Nanobody substitutions against a Halanaerobium nuclease-family protein

The target is a PD-(D/E)XK nuclease superfamily protein from Halanaerobium, possibly a single domain of it. Its binding site spans part of a helix, several strands and neighbouring loops.

Target sequence: MTEAEMVKICYDKFKVNNNYKNIIREVPFLSRSIDMVLVTHKNEIVSIEFKLKNWKQAIKQALDHKNGADRAYICMPEPPTGFNKLFIEELKERGIGLIEFNPADDAINFIIEAEKNDNRWFPNINSLKDIVNRIANKKIFAI

Starting nanobody: QVQLVESGGGLVQPGRSLRLSCAASGYTISHRQAAWYRQAPGKQRELVASIWSEILIYYADSVKGRFTISRDNGKNTVYLQMNSLKPEDTAVYYCNVNQNKYWGQGTQVTVSS

Predicted starting complex, target first:
């Protein structure tokens, strides 16, 4: 299973349940690309970074997301030996959430909830919200 | 073998409350997506409420503020608290887990004077 295949499966599963106002892939932000963004029904911007194994890089990318996102998650399949203890400690210390992907039954499990990020610099928040809103408006009008 | 068994339905007067329960066996619902659907006579089945996480919860517009979806991982059970019931809420209510993969047989809710 490739990272792109996992992202596709998760995107399709999220689309089914209406648990959000918008879902957007490959969102440009701060000269990088966020793998997936959800806009909640409370208008919170939730970022999700996908990785198969490299949890240290996933944390670095999720920290970049926290410059603009209200909440940041990492989505990974659980390793055979379980998630690394240091990874879990860093997630909790940084307020980053964890989504487990289980390819055996296609389950997406929110096993650590992300904390709301209250220490963002407001121009970064406005920049990400503007990008997300522009993309969402194009989808509405393009019907 | 996965089984979902709904309970808590019945006949109630408008304005009253019911709590539906969906007990799962052969499948662990912890951290998993769960949903309640309903189907009234002559209508298509509609999504009423869905939960992925504490921040990803959906309610149909017709039930917002009145219904609450929740789960108790210790009891392996999903709930739908239905307050301020209206005749329009009359339907068979179905529990769903893992995005349409597992379904209960349904429980009847009837709201009438």
């Amino acid at each position: 299973m490739t990272e792109a295949e996992m992202v596709k499966i998760c995107y399709d599963k999220f689309k089914v349940n209406n648990n959000y106002k918008n879902i957007i892939r490959e969102v440009p932000f701060l000269s990088r690309s966020i793998d997936m963004v959800l806009v909640t029904h409370k208008n919170e911007i939730v970022s999700i970074e996908f990785k198969l194994k490299n949890w240290k890089q996933a944390i670095k990318q999720a920290l970049d997301h926290k410059n603009g996102a209200d909440r940041a998650y990492i989505c990974m399949p659980e390793p055979p030996t379980g998630f690394n203890k240091l990874f879990i400690e860093e997630l909790k210390e940084r307020g980053i959430g964890l989504i487990e992907f289980n390819p055996a039954d296609d389950a997406i499990n929110f096993i650590i909830e992300a904390e709301k990020n209250d220490n963002r610099w407001f121009p970064n928040i406005n920049s990400l919200k503007d990008i997300v809103n522009r993309i969402a408006n194009k989808k509405i009008f393009a019907i | 073998q996965v089984q979902l068994v709904e309970s808590g339905g019945g006949l109630v007067q408008p304005g009253r409350s019911l709590r539906l329960s969906c007990a799962a066996s052969g499948y662990t619902i912890s951290h998993r997506q769960a949903a309640w659907y309903r189907q009234a006579p002559g209508k298509q089945r509609e999504l009423v409420a869905s939960i992925w996480s504490e921040i990803l919860i959906y309610y149909a517009d017709s039930v917002k503020g009145r219904f609450t979806i929740s789960r108790d991982n210790g009891k392996n059970t999903v709930y739908l608290q239905m307050n301020s019931l209206k005749p329009e809420d009359t339907a068979v209510y179905y529990c769903n887990v893992n995005q349409n993969k597992y379904w209960g047989q349904g429980t009847q809710v009837t709201v009438s004077s």

Each chain is numbered sequentially, without an antibody numbering scheme, and all substitutions are in the nanobody. The structures and binding effects, however believable, are computed rather than measured.

1. The mutant with lysine in place of Tyr58 and aspartate in place of Asn98 is predicted to bind less avidly than the starting design. In CDR2, Tyr58 rests against target Asn18 and Asn19, while Asn98 in CDR3 only grazes the site. The mutant cannot be placed reliably, so the start remains the working design.

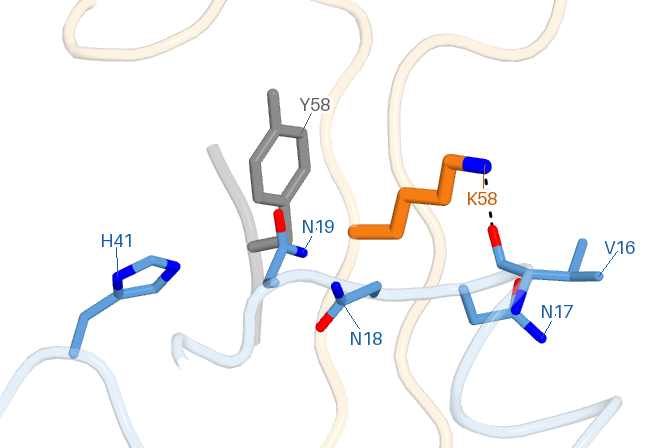
Lysine (orange) in place of Tyr58 (gray), with target Asn18, Asn19 and His41 (blue). These views use one predicted model apiece and draw its polar contacts as dashes; some don't hold up in repeat predictions, and the text doesn't count them.

2. With asparagine in place of Ile57, binding is expected to persist about unchanged. Either CDR2 side chain merely brushes target Asn19 and His41, which may explain the indifference despite small shifts elsewhere. Ile57 stays.

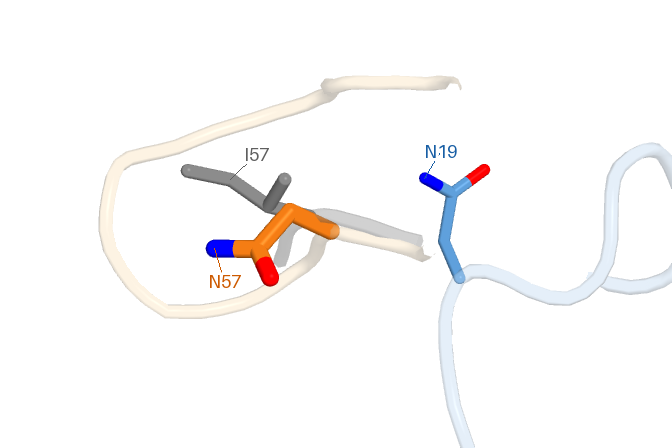
Asparagine in place of Ile57, with target Asn19.

3. With phenylalanine in place of Ser50 and leucine in place of Ile57, the nanobody is predicted to be a far inferior binder. Ser50 in CDR2 hydrogen-bonds to target Asn19, and a bulky ring lacking its hydroxyl may fit poorly there. No credible complex emerges to confirm this, and both substitutions are dropped.

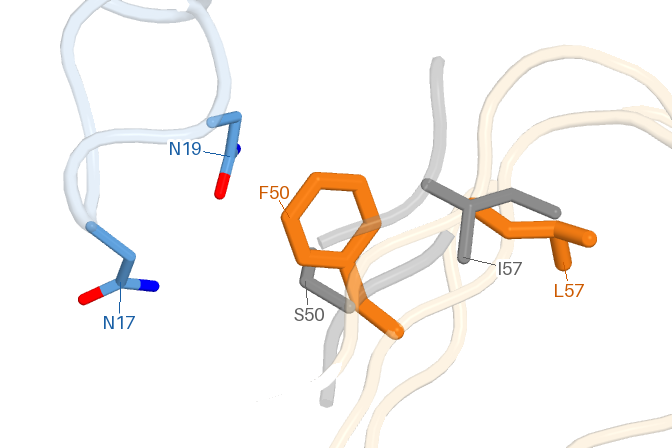
Phenylalanine and leucine in place of Ser50 and Ile57, with target Asn17 and Asn19.

4. As I read it, asparagine in place of Gln99 is a predicted gain for binding. The shorter CDR3 amide still lies against target Lys13 and bonds to its backbone, while the hydrogen bond to the lysine side chain passes to binder Asn98. Binder Arg32 also settles against target Asn109, suggesting a closer fit. This becomes the working design.

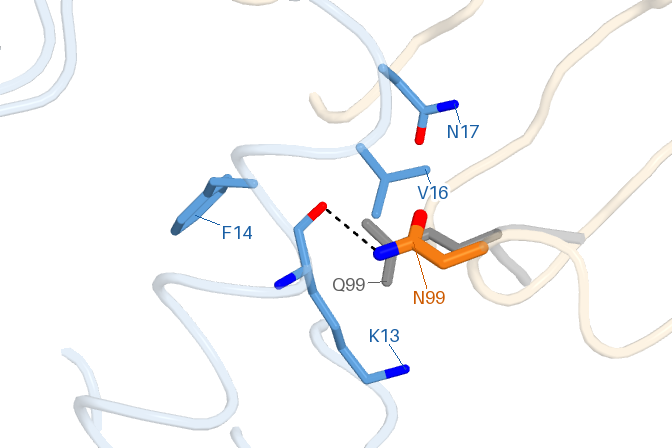
Asparagine in place of Gln99, with target Lys13, Phe14, Val16 and Asn17.

5. The mutant with serine in place of Glu54 and threonine in place of Ile57 is expected to bind less avidly than the working design. Ser54 in CDR2 keeps the backbone hydrogen bond to target Glu113 and adds one from its side chain, while Thr57 stays peripheral. The contacts do not explain the loss, and neither substitution is kept.

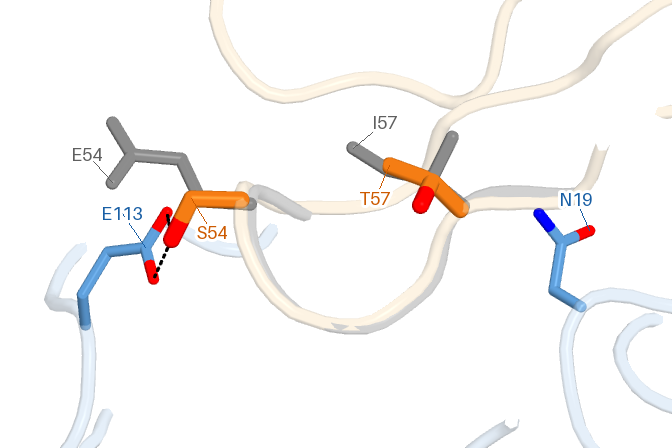
Serine and threonine in place of Glu54 and Ile57, with target Asn19 and Glu113.

6. With histidine in place of Tyr58 and leucine in place of Lys101, binding is predicted to weaken sharply. No dependable arrangement is found. Lys101 in CDR3 hardly reaches target Asp105, so disturbed packing between Tyr58 and target Asn18 and Asn19 is the likelier cause, though unproven. The working design stands.

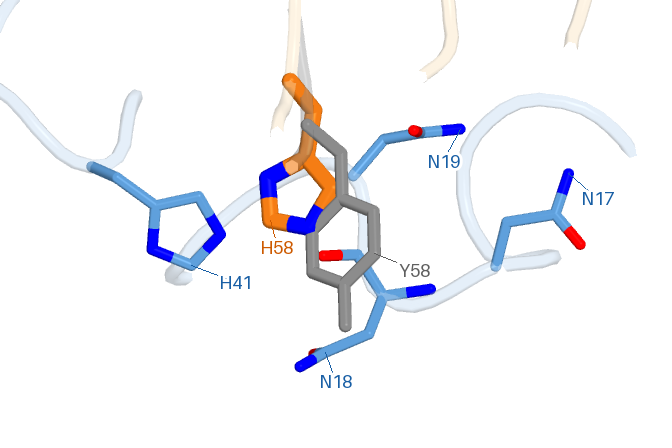
Histidine in place of Tyr58, with target Asn18, Asn19 and His41.

7. With tyrosines in place of Ser50 and Ser53, the nanobody is expected to be a much poorer binder. Ser50 sits against target Asn17 and Asn19, and Ser53 against target Phe110. The rings may overcrowd CDR2, although the mutant's position is too uncertain to tell. Both serines stay.

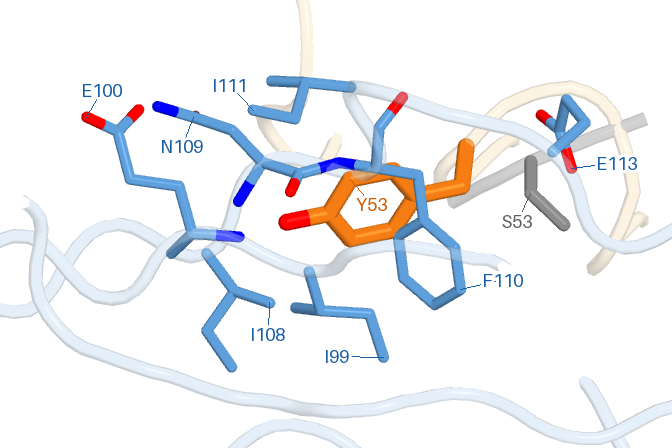
Tyrosine in place of Ser53, overlaid on the earlier design's pose, with target Phe110, Ile111 and Glu113.

8. I read serine in place of Tyr27, with isoleucine in place of Glu54, as a predicted non-event for binding. CDR1 loses the faint contacts of Tyr27 and the packing of Arg32 against target Asn109. Ile54 leans on target Glu113 and preserves the backbone hydrogen bond, which apparently needs no particular side chain. Neither substitution is carried forward.

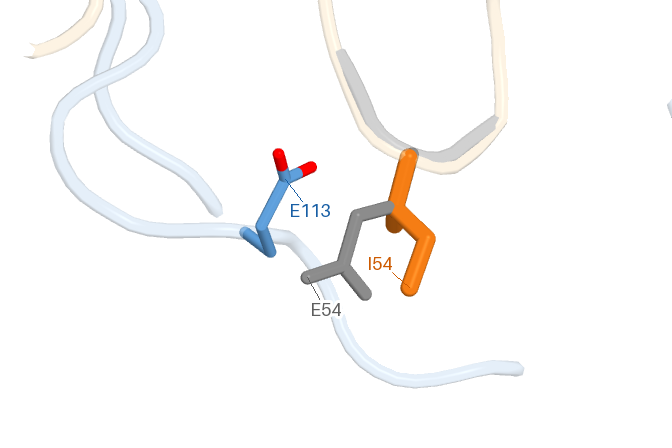
Isoleucine in place of Glu54, with target Glu113.

9. The mutant with phenylalanine in place of Gln33 is predicted to bind less avidly than the working design. Gln33 in CDR1 hydrogen-bonds to target Asn17, which a phenyl ring cannot do. The mutant has no convincing placement, plausibly through that loss or the added bulk. Gln33 stays.

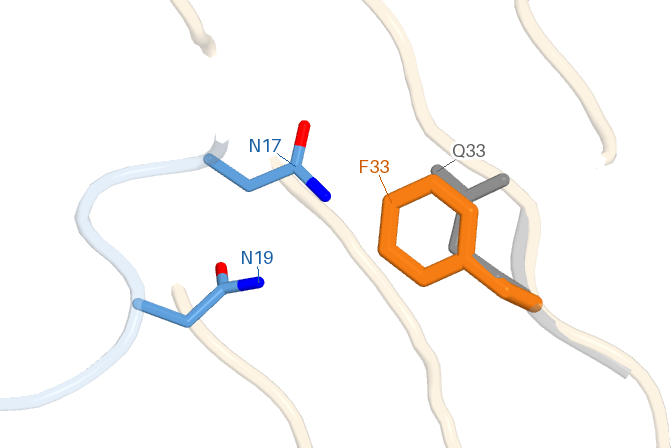
Phenylalanine in place of Gln33, with target Asn17 and Asn19.

10. With glutamate in place of Trp52 and phenylalanine in place of Ile55, binding is expected to strengthen. Trp52 spreads over target Lys13, Phe14, Asn19, Ile108 and Phe110. Glu52 instead meets target Phe14 and Tyr20, hydrogen-bonding to the latter, whose hydroxyl suits a carboxylate. Phe55 keeps contact with target Arg71 and reaches target Glu113.

Elsewhere in CDR2, Ser50 and Leu56 lose backbone bonds to target Asn19, Ser53 bonds to target Glu113, and Tyr58 meets target His41. The new contacts may outweigh the old, but neither substitution can be credited alone. Both enter the working design.

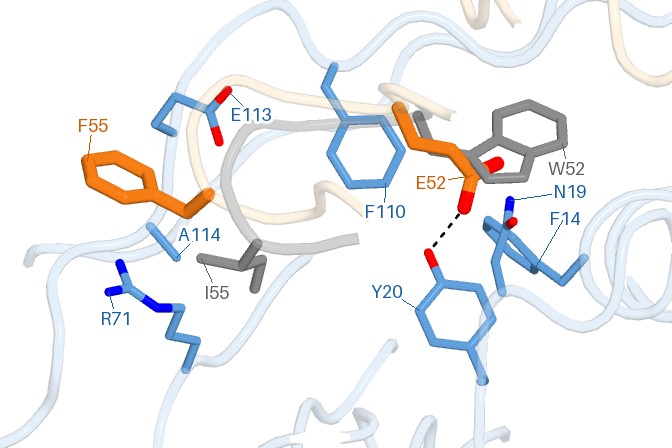
Glutamate and phenylalanine in place of Trp52 and Ile55, with target Phe14, Tyr20, Arg71 and Glu113.

11. With proline in place of Leu56 and phenylalanine in place of Tyr58, the nanobody is predicted to be a far weaker binder. Leu56 lies against target Phe110, and Tyr58 against target Asn19 and His41. Proline may distort CDR2, or the tyrosine hydroxyl may matter, but no trustworthy complex is available to inspect. Both substitutions are discarded.

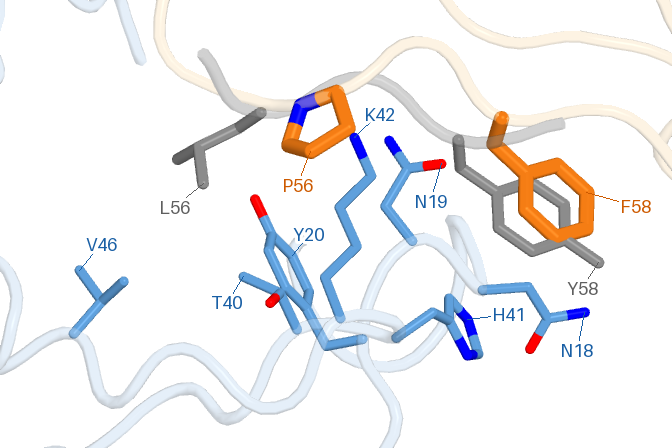
Proline and phenylalanine in place of Leu56 and Tyr58, with target Asn19, Tyr20 and His41.

12. To my eye, isoleucine in place of Tyr58, with aspartate in place of Asn98, is a large predicted loss for binding. Asn98 now hydrogen-bonds to target Lys13 and the backbone of target Asp105. Aspartate would remove a donor and bring like charges together, while isoleucine removes the ring beside target His41. Either could explain the unresolved binding geometry, and neither is kept.

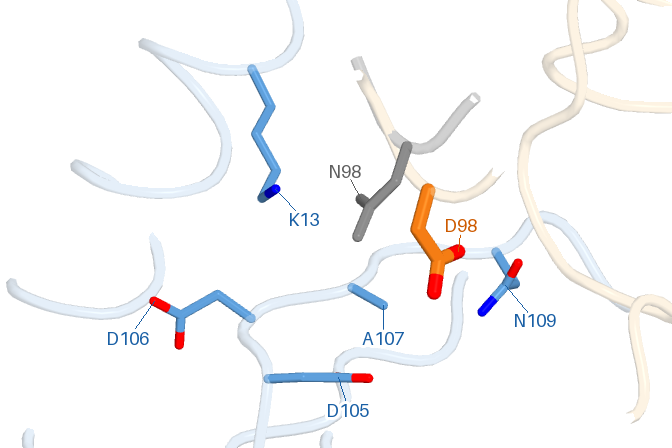
Aspartate in place of Asn98, with target Lys13, Asp105, Asp106 and Ala107.

13. The mutant with leucine in place of Ile51 and asparagine in place of Glu54 is predicted to bind more avidly than the working design. Position 51 has no lasting target contact either way, and Asn54 keeps the backbone bond to target Glu113. Binder Leu56 gains contact with target Tyr20, so CDR2 may settle differently. Charge removal alone seems insufficient, since the Ser54 and Ile54 mutants bring no gain. Both substitutions are kept.

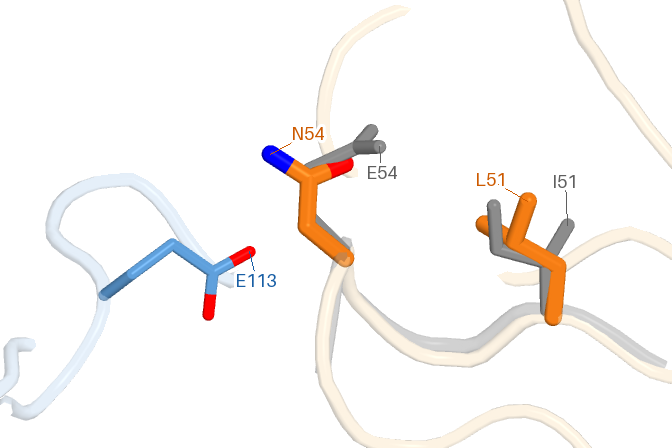
Leucine and asparagine in place of Ile51 and Glu54, with target Glu113.

14. With valine in place of Ile29 and alanine in place of Ser30, binding is expected to stay much the same. In CDR1, position 29 holds no consistent contact and position 30 only skims target Asn109, before and after. Little seems at stake, and the working design is unchanged.

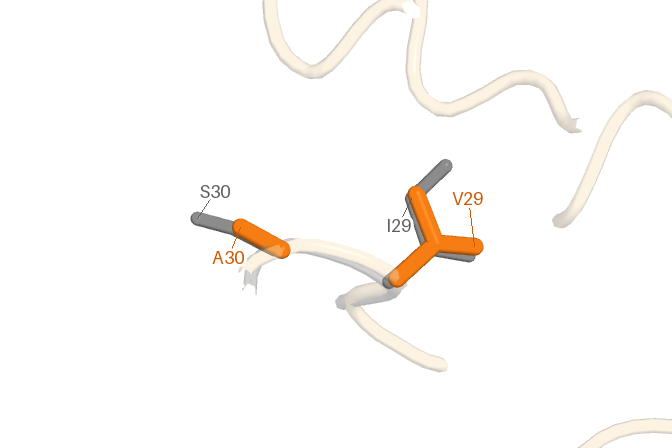
Valine and alanine in place of Ile29 and Ser30, with no target residue near enough to draw.

15. With isoleucine back in place of Phe55 and tyrosine in place of Asn99, the nanobody is expected to be a superior binder. Ile55 retains contact with target Arg71 and Glu113. Tyr99 gives up a hydrogen bond to the target backbone but covers target Lys13, Val16 and Ile108. This broader nonpolar contact may drive the gain, though it is not tested alone. Meanwhile, binder Arg32 loses its packing and its salt bridge to target Asp105. This mutant becomes the working design.

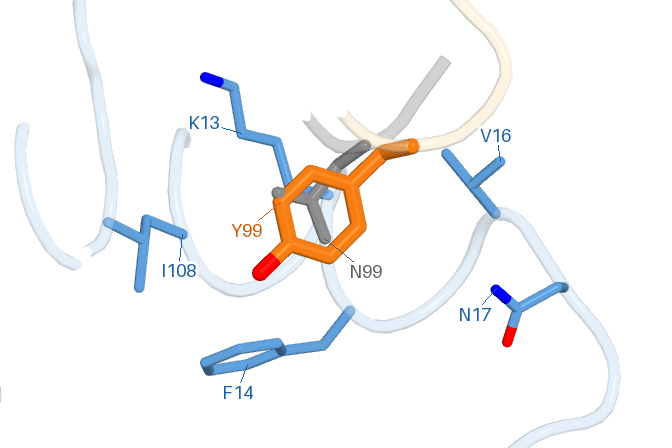
Tyrosine in place of Asn99, with target Lys13, Val16 and Ile108.

16. As I see it, lysine in place of Arg32, with phenylalanine in place of Leu56, is a predicted loss for binding. Lys32 in CDR1 lacks arginine's hydrogen bond to target Asn109. Phe56 extends from target Phe110 to target Tyr20, Thr40, Val46 and Tyr73, but binder His31 and Tyr58 lose packing against target Phe110 and His41, respectively. The larger ring may displace other contacts, or the missing bond may be responsible. Neither substitution is kept.

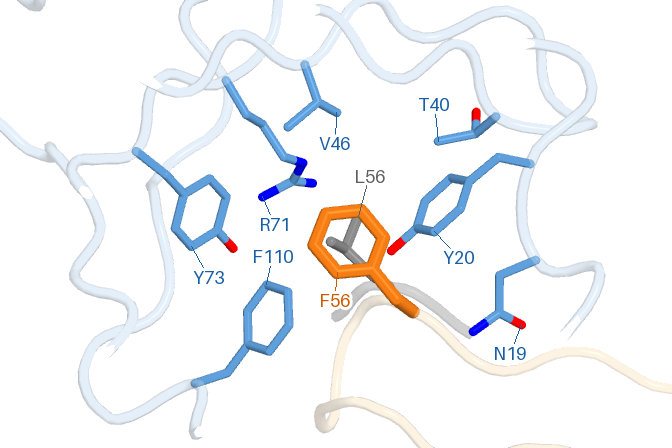
Phenylalanine in place of Leu56, with target Tyr20, Thr40, Val46, Tyr73 and Phe110.

The best design is mutant 15, predicted to bind far better than the start. It differs by Leu51, Glu52, Asn54 and Tyr99.

Final nanobody: QVQLVESGGGLVQPGRSLRLSCAASGYTISHRQAAWYRQAPGKQRELVASLESNILIYYADSVKGRFTISRDNGKNTVYLQMNSLKPEDTAVYYCNVNYNKYWGQGTQVTVSS

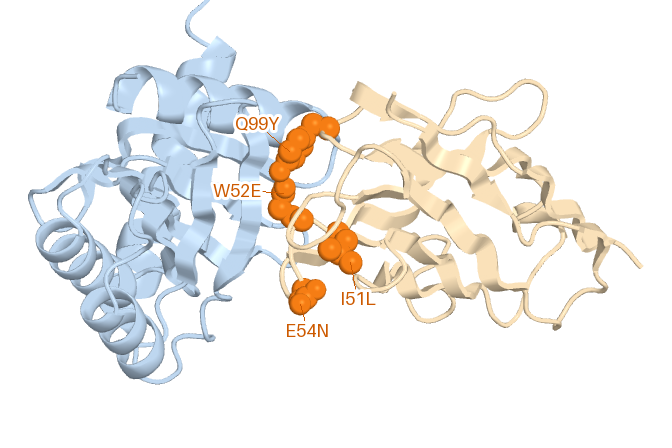
The final complex, with the target pale blue, the nanobody pale orange and side chains that differ from the start as orange spheres.

The predictions favor an interface centred on CDR2. There, Glu52 offers a hydrogen-bond acceptor to target Tyr20, while small, polar Ser53 and the backbone of Asn54 engage target Glu113. Aliphatic Ile55 and Leu56 meet target Arg71 and Phe110, and Tyr58 lays its ring against target Asn19 and His41. In CDR1, His31 and Arg32 supply hydrogen bonds to the target strand at Phe110 and Asn109. In CDR3, aromatic Tyr99 covers target Lys13, Val16 and Ile108.

The predictions disfavor bulky rings at binder positions 33 and 50. Mutants that replace Tyr58, Leu56, Ser53 or Arg32, or introduce Asp98, also fare worse, although that evidence comes entirely from paired substitutions.